Target, a fluoroacetyl-CoA-specific thioesterase-like domain-containing protein: MRGKIEVGRTYQSQTRVEEWMTAEKAGNRGVDVLSTPMLLQLVEEAAMQCVAPLLDDGEITLGTHVDLTHLAATPVGLIVRTEVEVLKVEGRRVEYAFTAFDEREKIAEGTHERYVATREKFRERLEEKLG

Starting design, an 86-residue minibinder: GYEVILYVRTKKAADAIYDFMLEYQKEQGIAIDYSAWTDPAAAKFSLDPDDDGLTKMIVEFDTEKQYEKFAKAFKAFAKKNGIKLQ

Co-folded model of the target and the binder:
């Protein structure tokens, strides 16, 4: 890595909820609000971006664990803010706390773990699976 | 795209800027592409007890007109609120 991942490092971003991001579009008919899977995608993107500036060009992070509670529904058109904080670093394992808010309230919280891998070693492991 | 890049060293300043941006988006009827990183190591030897590390904030716009309008509003906000940029 070109830099050290420090405990307490944070990242946040925002995303407006669009129709393609809804539980309706994920197969839950009549439920036209931000889906839990899409919320998880926002969390993983935030955790990935949090440490991206500290990675070497040949490094990636891979999600290995999620503990997510989806606390409130967010309709299409509202803005969701996703925030992650590095809680713990053990070698190449990085653990985060996360929260998400819409414009009115906290809508999610939990923990997430990512592993810093090299792109080449990851590719090699995938090729071994393919035989 | 067009971007404004901001550096601040306190949570108070970062939160104030975020609150300004939330209100700006509501008033303009738009969604702004926004991200921010805080690196606490940058405050490791700081003598300022309010220094939480370095926060880099990136605000992105689709058009030059949107960028210029935001930059003017932000400059006025920052001056009024004593926001110190790094």
């Amino acid at each position: 890595m070109r830099g050290k991942i420090e405990v307490g490092r944070t990242y946040q971003s925002q995303t407006r909820v669009e129709e393609w991001m809804t539980a309706e579009k994920a197969g839950n008919r009549g439920v036209d609000v931000l889906s839990t899977p899409m919320l998880l995608q926002l969390v993983e993107e935030a955790a990935m971006q949090c440490v991206a500036p500290l990675l070497d060009d040949g490094e990636i992070t891979l999600g290995t664990h999620v503990d997510l509670t989806h606390l409130a529904a967010t309709p299409v058109g509202l803005i969701v803010r996703t925030e992650v904080e590095v809680l713990k670093v053990e070698g190449r394992r990085v653990e985060y706390a996360f929260t998400a808010f819409d414009e009115r309230e906290k809508i999610a919280e939990g923990t997430h773990e990512r592993y810093v891998a090299t792109r080449e070693k990851f590719r090699e492991r995938l090729e071994e699976k393919l035989g | 795209g067009y971007e404004v890049i901001l550096y601040v060293r306190t949570k108070k300043a970062a939160d104030a800027i975020y609150d300004f941006m939330l209100e700006y988006q509501k008033e303009q009827g738009i969604a702004i592409d926004y991200s921010a990183w805080t690196d606490p190591a940058a405050a490791k030897f700081s003598l300022d007890p309010d220094d939480d590390g370095l926060t880099k904030m990136i605000v992105e716009f689709d058009t030059e007109k949107q960028y210029e309008k935001f930059a003017k509003a932000f400059k006025a906000f920052a001056k009024k609120n004593g926001i110190k940029l790094q």

The site centres on a target strand that includes Thr10, Tyr11, Gln12 and Gln14, with which the binder's second strand pairs backbone to backbone. On one side, binder Trp37 reaches target Gln49, Cys50 and Pro53 in a helix. On the other, the binder's first helix faces target Ile79 and Arg81, near Glu103.

All structures and binding changes here come from computation, not experiment. Each variant is built on the baseline, the best design so far, and compared with it.

## Variant 1: L22F

Where does L22F stand relative to the starting design in binding the target?

Prediction: About level. Leu22, in the binder's first helix, has no steady target contact, while phenylalanine reaches target Glu103. Binder Tyr18 shifts its packing from target Arg81 to Gln12, and binder Tyr34 loses a backbone hydrogen bond to target Gln14. Gains and losses may cancel, and leucine stays.

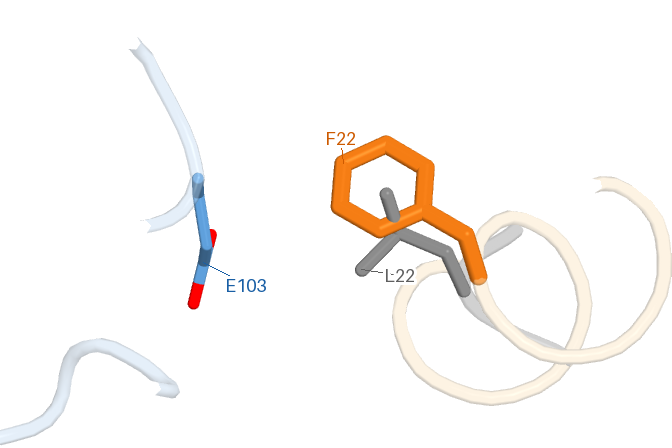
L22F beside target Glu103, with the old side chain gray, the new one orange and target residues blue. Here and below, any dashes link polar atoms that lie close in one sampled model; the text goes by what most predictions agree on, which may be fewer bonds.

## Variant 2: K26Y

Is it true that K26Y leaves binding unaffected?

Prediction: Yes, essentially. Lys26, in the binder's first helix, only grazes target Glu103, and tyrosine finds no lasting partner. The positive charge seems to contribute little in this design, and the baseline is unchanged.

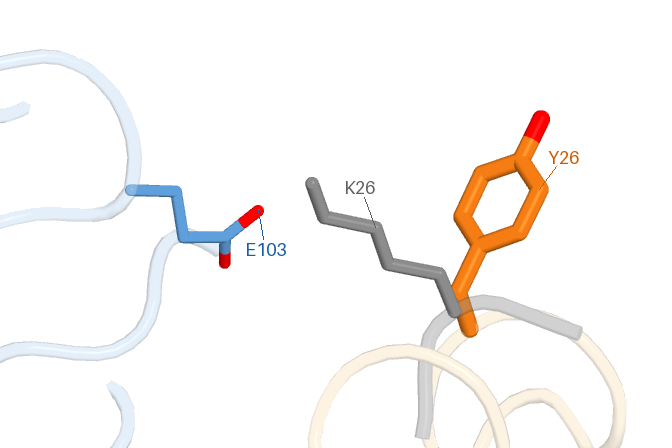
K26Y with target Glu103.

## Variant 3: S35Q

Would S35Q make a stronger or a weaker candidate?

Prediction: Stronger, it seems. Ser35, on the binder's pairing strand, rests against target Tyr11. Glutamine keeps that packing and adds a hydrogen bond to the same tyrosine, probably because its longer side chain brings a polar group within easier reach. S35Q is carried forward.

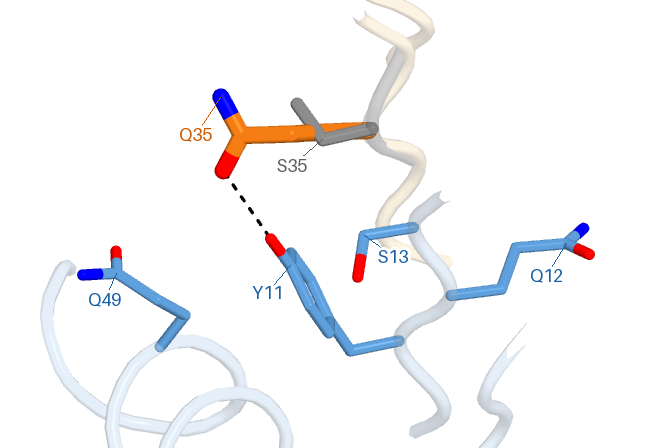
S35Q among target Tyr11, Gln12, Ser13 and Gln49.

## Variant 4: A36L

How does A36L compare with the new baseline?

Prediction: It falls behind. Binder Ala36 pairs with target Gln12 through the backbone. Leucine preserves that bond and adds packing against Gln12. Further along, binder Asp39 gains a salt bridge to target Arg9, while binder Pro40 loses its contact there. The added bulk may change how the strand sits, and alanine stays.

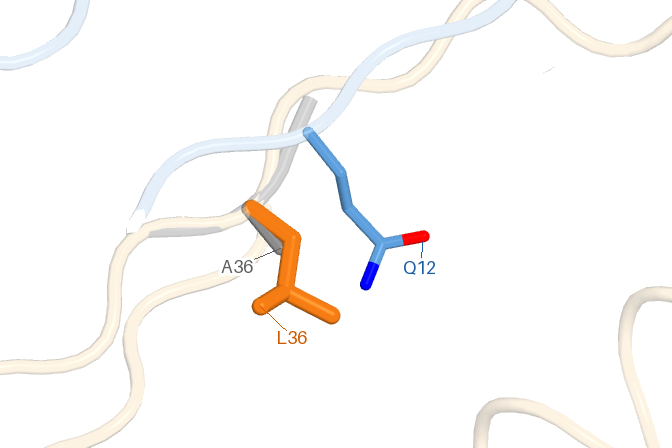
A36L with target Gln12.

## Variant 5: L22M

Does binding stay the same with L22M?

Prediction: Yes, more or less. In this baseline, binder Leu22 brushes target Gln14, and the flexible methionine settles against it more fully. A nonpolar side chain on a polar neighbour apparently earns little here, so the substitution is not kept.

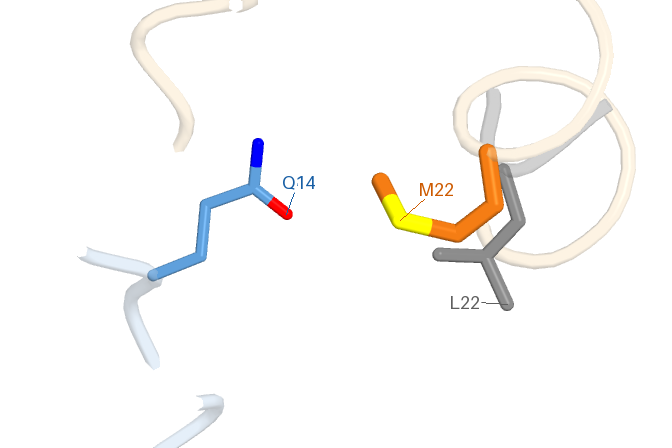
L22M next to target Gln14.

## Variant 6: A36S+W37I+D39Y

Is A36S+W37I+D39Y a stronger or a weaker candidate?

Prediction: Much weaker. All three positions lie on the binder's pairing strand. In the baseline, Ala36 bonds to the backbone of target Gln12, and Asp39 lightly touches target Glu6 and Arg9. Trp37 lies against target Tyr11, Cys50 and Pro53 and hydrogen-bonds to the Gln49 backbone.

The variant cannot be placed reliably on the target and is dropped. Losing tryptophan's broad ring and hydrogen-bond donor is a plausible cause, but the three effects cannot be separated.

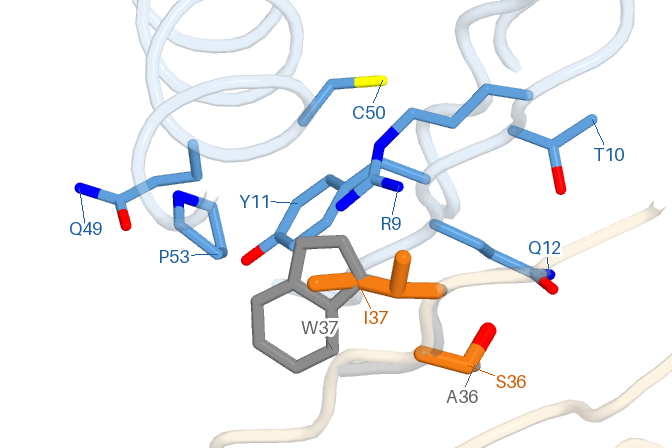
A36S+W37I with target Arg9 through Gln12, Gln49, Cys50 and Pro53.

## Variant 7: Y67A

Where would you place Y67A against the baseline?

Prediction: Far ahead. Position 67, in the binder's second helix, makes no steady target contact as either tyrosine or alanine. The gains appear in the first helix, where binder Leu22 and Gln25 now meet target Ile79, and binder Lys26 meets target Glu103. Removing a large ring may let the helices settle differently, though the contacts do not show how. Y67A joins S35Q in the baseline.

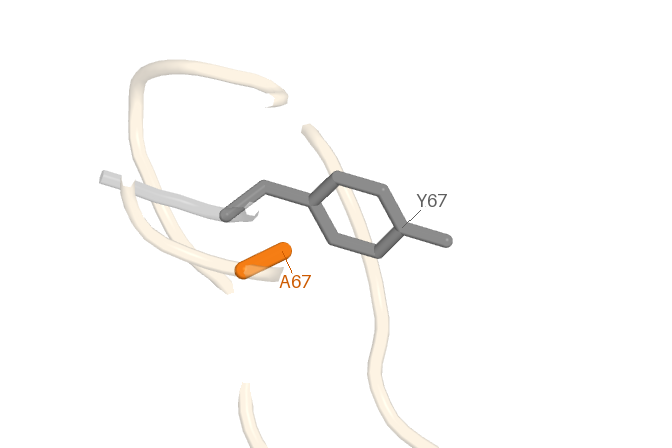
Y67A, with no target residue near enough to be drawn.

## Variant 8: L22F

With Ala67 in the binder, would L22F leave binding unaffected?

Prediction: No, binding drops sharply. Binder Leu22 now has a contact to lose, with target Ile79, and phenylalanine makes none in its place. Binder Tyr18 and Lys26 also lose their packing on target Arg81 and Glu103, respectively. A substitution that is neutral in one setting can be costly in another, and leucine stays.

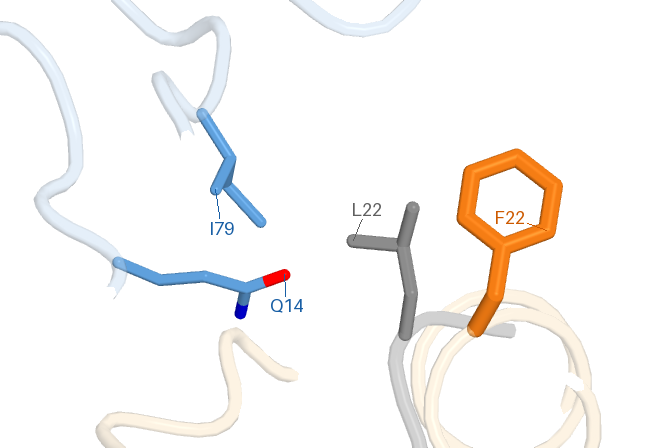
L22F with target Gln14 and Ile79.

## Variant 9: A31T

Does A31T strengthen or weaken the candidate?

Prediction: It appears to weaken it. Ala31, in a binder loop, has no steady target partner in this baseline. Threonine's hydroxyl hydrogen-bonds to target Arg16, but binder Lys26 stops packing against target Glu103. The new bond, which must compete with water, may not repay that loss. The baseline stands.

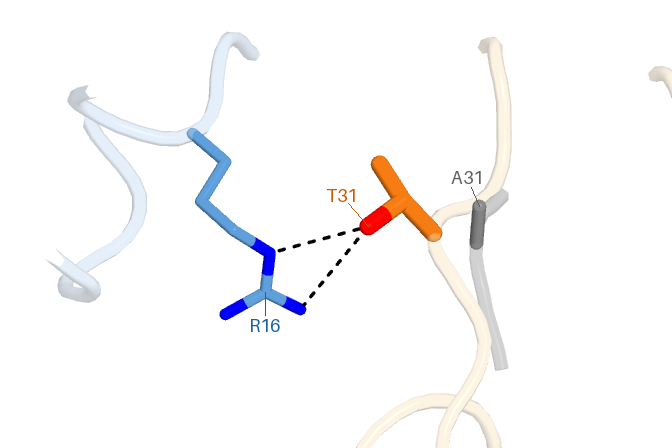
A31T beside target Arg16.

## Variant 10: Y18F+K26R+K44L

Where does Y18F+K26R+K44L rank against the baseline?

Prediction: Far behind. Tyr18, in the binder's first helix, hydrogen-bonds to target Gln14 and leans on Arg81. Phenylalanine, lacking the hydroxyl, lies against target Gln12 instead. Arginine at binder position 26 loses lysine's packing and salt bridge with target Glu103, despite having the same charge. Leucine at loop position 44 gives up a faint contact with target Glu6.

Packing on target Ile79 and Ser13 also disappears. No single substitution can be blamed, and none is kept.

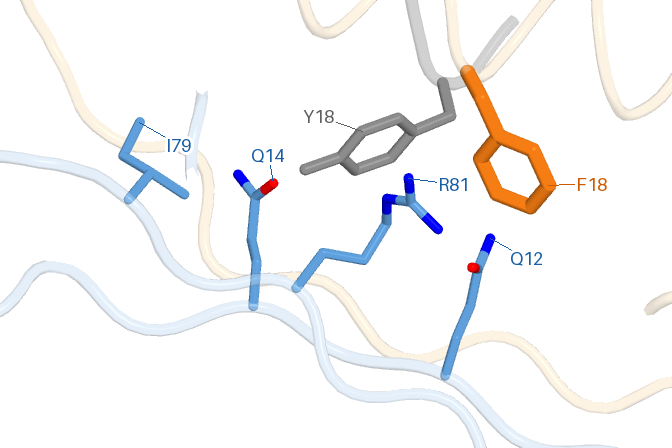
Y18F among target Gln12, Gln14, Ile79 and Arg81.

## Variant 11: M21Y

Is it true that M21Y makes no difference to binding?

Prediction: No, binding falls steeply. Met21, in the binder's first helix, only skims target Gln14, yet with tyrosine no dependable bound arrangement emerges. Perhaps a rigid ring cannot fit where a flexible chain does, though there are no new contacts to check this against. Methionine stays.

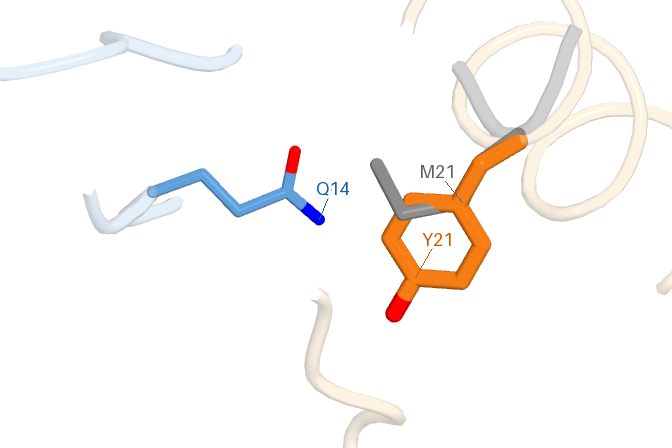
M21Y laid onto the baseline's pose, with target Gln14.

## Variant 12: L22F+A31T+V59F

Would L22F+A31T+V59F be a stronger or a weaker candidate?

Prediction: Stronger, it seems. Binder Phe22 keeps leucine's contact with target Ile79 and extends to Glu103, while binder Thr31 adds a hydrogen bond to target Arg16. Position 59, in the binder's third strand, has no steady target contact before or after. Binder Met21 gains packing on target Gln14, and binder Lys26 loses its packing on Glu103.

L22F and A31T each rank worse alone on this same baseline. V59F may adjust the fold to accommodate them, but no variant isolates it. All three are carried forward.

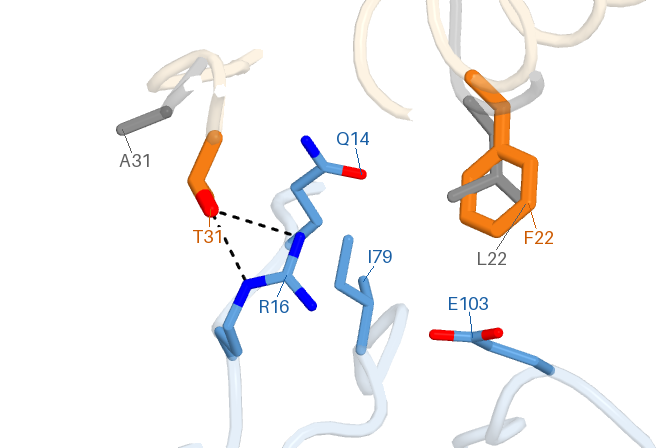
L22F+A31T with target Gln14, Arg16, Ile79 and Glu103.

## Variant 13: Y34W

How does Y34W stand relative to this baseline?

Prediction: A long way behind. Tyr34, on the binder's pairing strand, lies across target Gln12, Ser13 and Gln14 and hydrogen-bonds to Gln12. Tryptophan covers the same stretch, reaches target Arg81 and bonds to Gln14 instead. Meanwhile, binder Tyr18 loses both Gln14 and Arg81, turning to Gln12, and binder Met21 loses Gln14. The larger ring seems to displace its neighbours, and it is not kept.

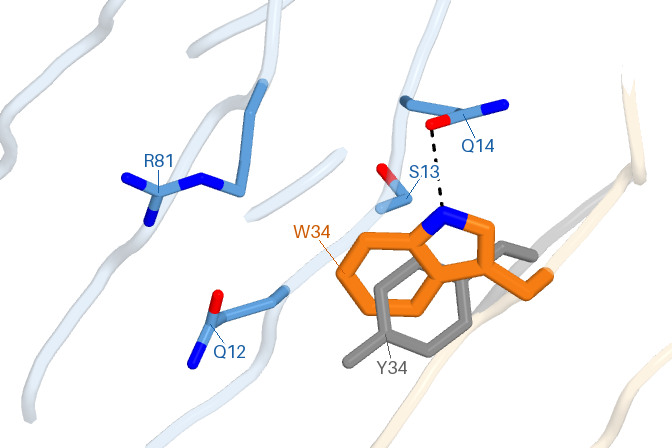
Y34W with target Gln12, Ser13, Gln14 and Arg81.

## Variant 14: Y34L

Would binding be unchanged by Y34L?

Prediction: No, it drops. Of tyrosine's contacts, leucine retains only the packing on target Gln14, and binder Phe22 comes away from target Ile79. Leucine has no hydroxyl to offer target Gln12 and is probably too short to span this stretch. Tyrosine stays.

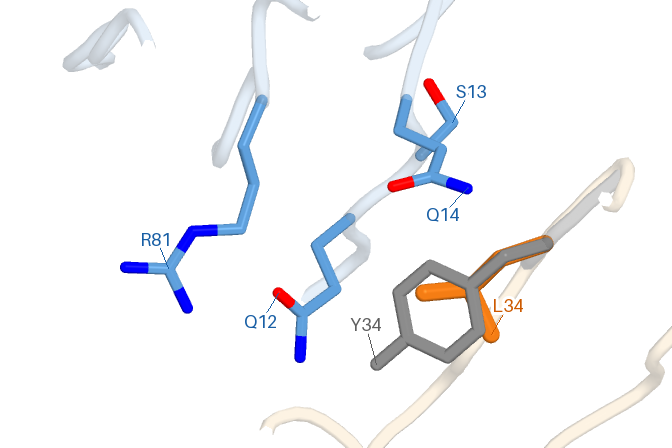
Y34L with target Gln12, Ser13, Gln14 and Arg81.

## Variant 15: Q25L

Is the candidate stronger or weaker with Q25L?

Prediction: Far weaker. Gln25, in the binder's first helix, hydrogen-bonds to target Gln14. Leucine is similar in size but has no amide, and it makes no lasting contact. Binder Met21 and Ile32 lose their contacts with Gln14 too, suggesting that Gln25 helps hold this cluster together. Glutamine stays.

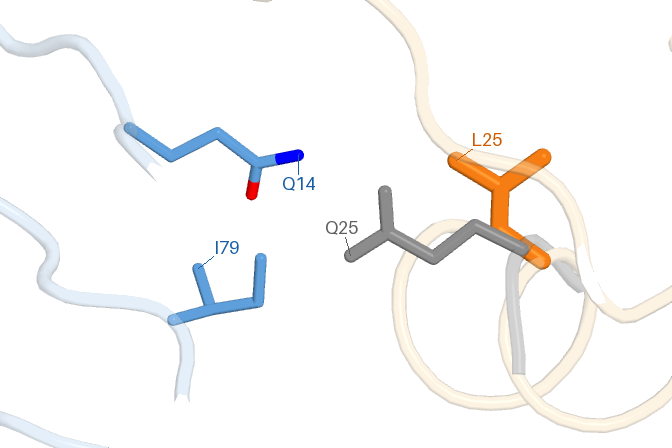
Q25L near target Gln14 and Ile79.

## Variant 16: A36I

Where does A36I land relative to the baseline?

Prediction: Behind it. Like leucine, isoleucine keeps alanine's backbone bond to target Gln12 and adds side-chain packing there. Binder Asp39 gains a salt bridge to target Arg9, and binder Trp37 a bond to the target's Cys50 backbone. However, binder Tyr18 and Met21 lose target Gln14, and binder Phe22 loses target Ile79. Bulk again appears to reseat the binder, and alanine stays.

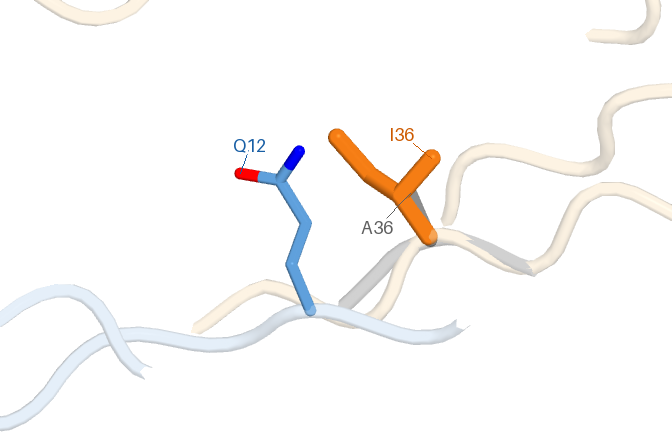
A36I beside target Gln12.

## What this target wants

The best design overall carries L22F+A31T+S35Q+V59F+Y67A and is predicted to bind far better than the start.

Its sequence: GYEVILYVRTKKAADAIYDFMFEYQKEQGITIDYQAWTDPAAAKFSLDPDDDGLTKMIFEFDTEKQAEKFAKAFKAFAKKNGIKLQ

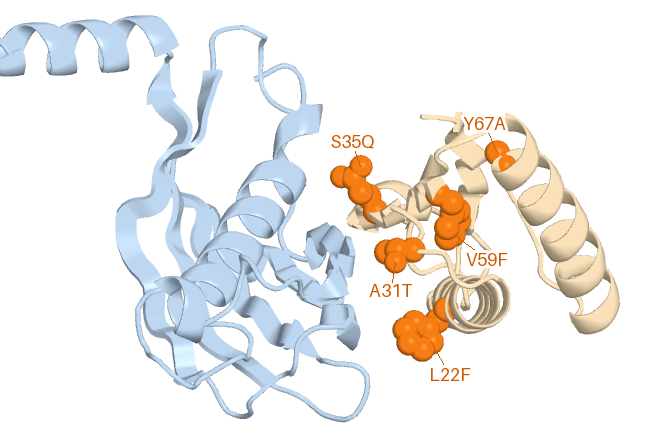
The final complex, with the target pale blue, the binder pale orange and side chains that differ from the start as orange spheres.

The predictions favor a binder strand that pairs with target Gln12 and Thr10 through the backbones of binder Ala36 and Thr38. Along that strand, they prefer tyrosine at 34 for its ring and hydroxyl, glutamine at 35 to bond with target Tyr11, and a small alanine at 36. Binder Trp37 links the target's strand and helix and looks worth preserving, although it is never replaced alone.

In the binder's first helix, the favored arrangement surrounds target Gln14 with hydrogen bonds from Tyr18 and Gln25 and packing from a flexible Met21. Binder Phe22, on target Ile79 and Glu103, and binder Thr31, on target Arg16, come out ahead only in the combination that includes Phe59. Away from the interface, alanine is strongly preferred to tyrosine at binder position 67.

The predictions argue against bulky aliphatic side chains at 36, tyrosine at 21, leucine at 25, and tryptophan or leucine at 34. Several of these add a contact while costing others, so each substitution is best judged across the whole interface.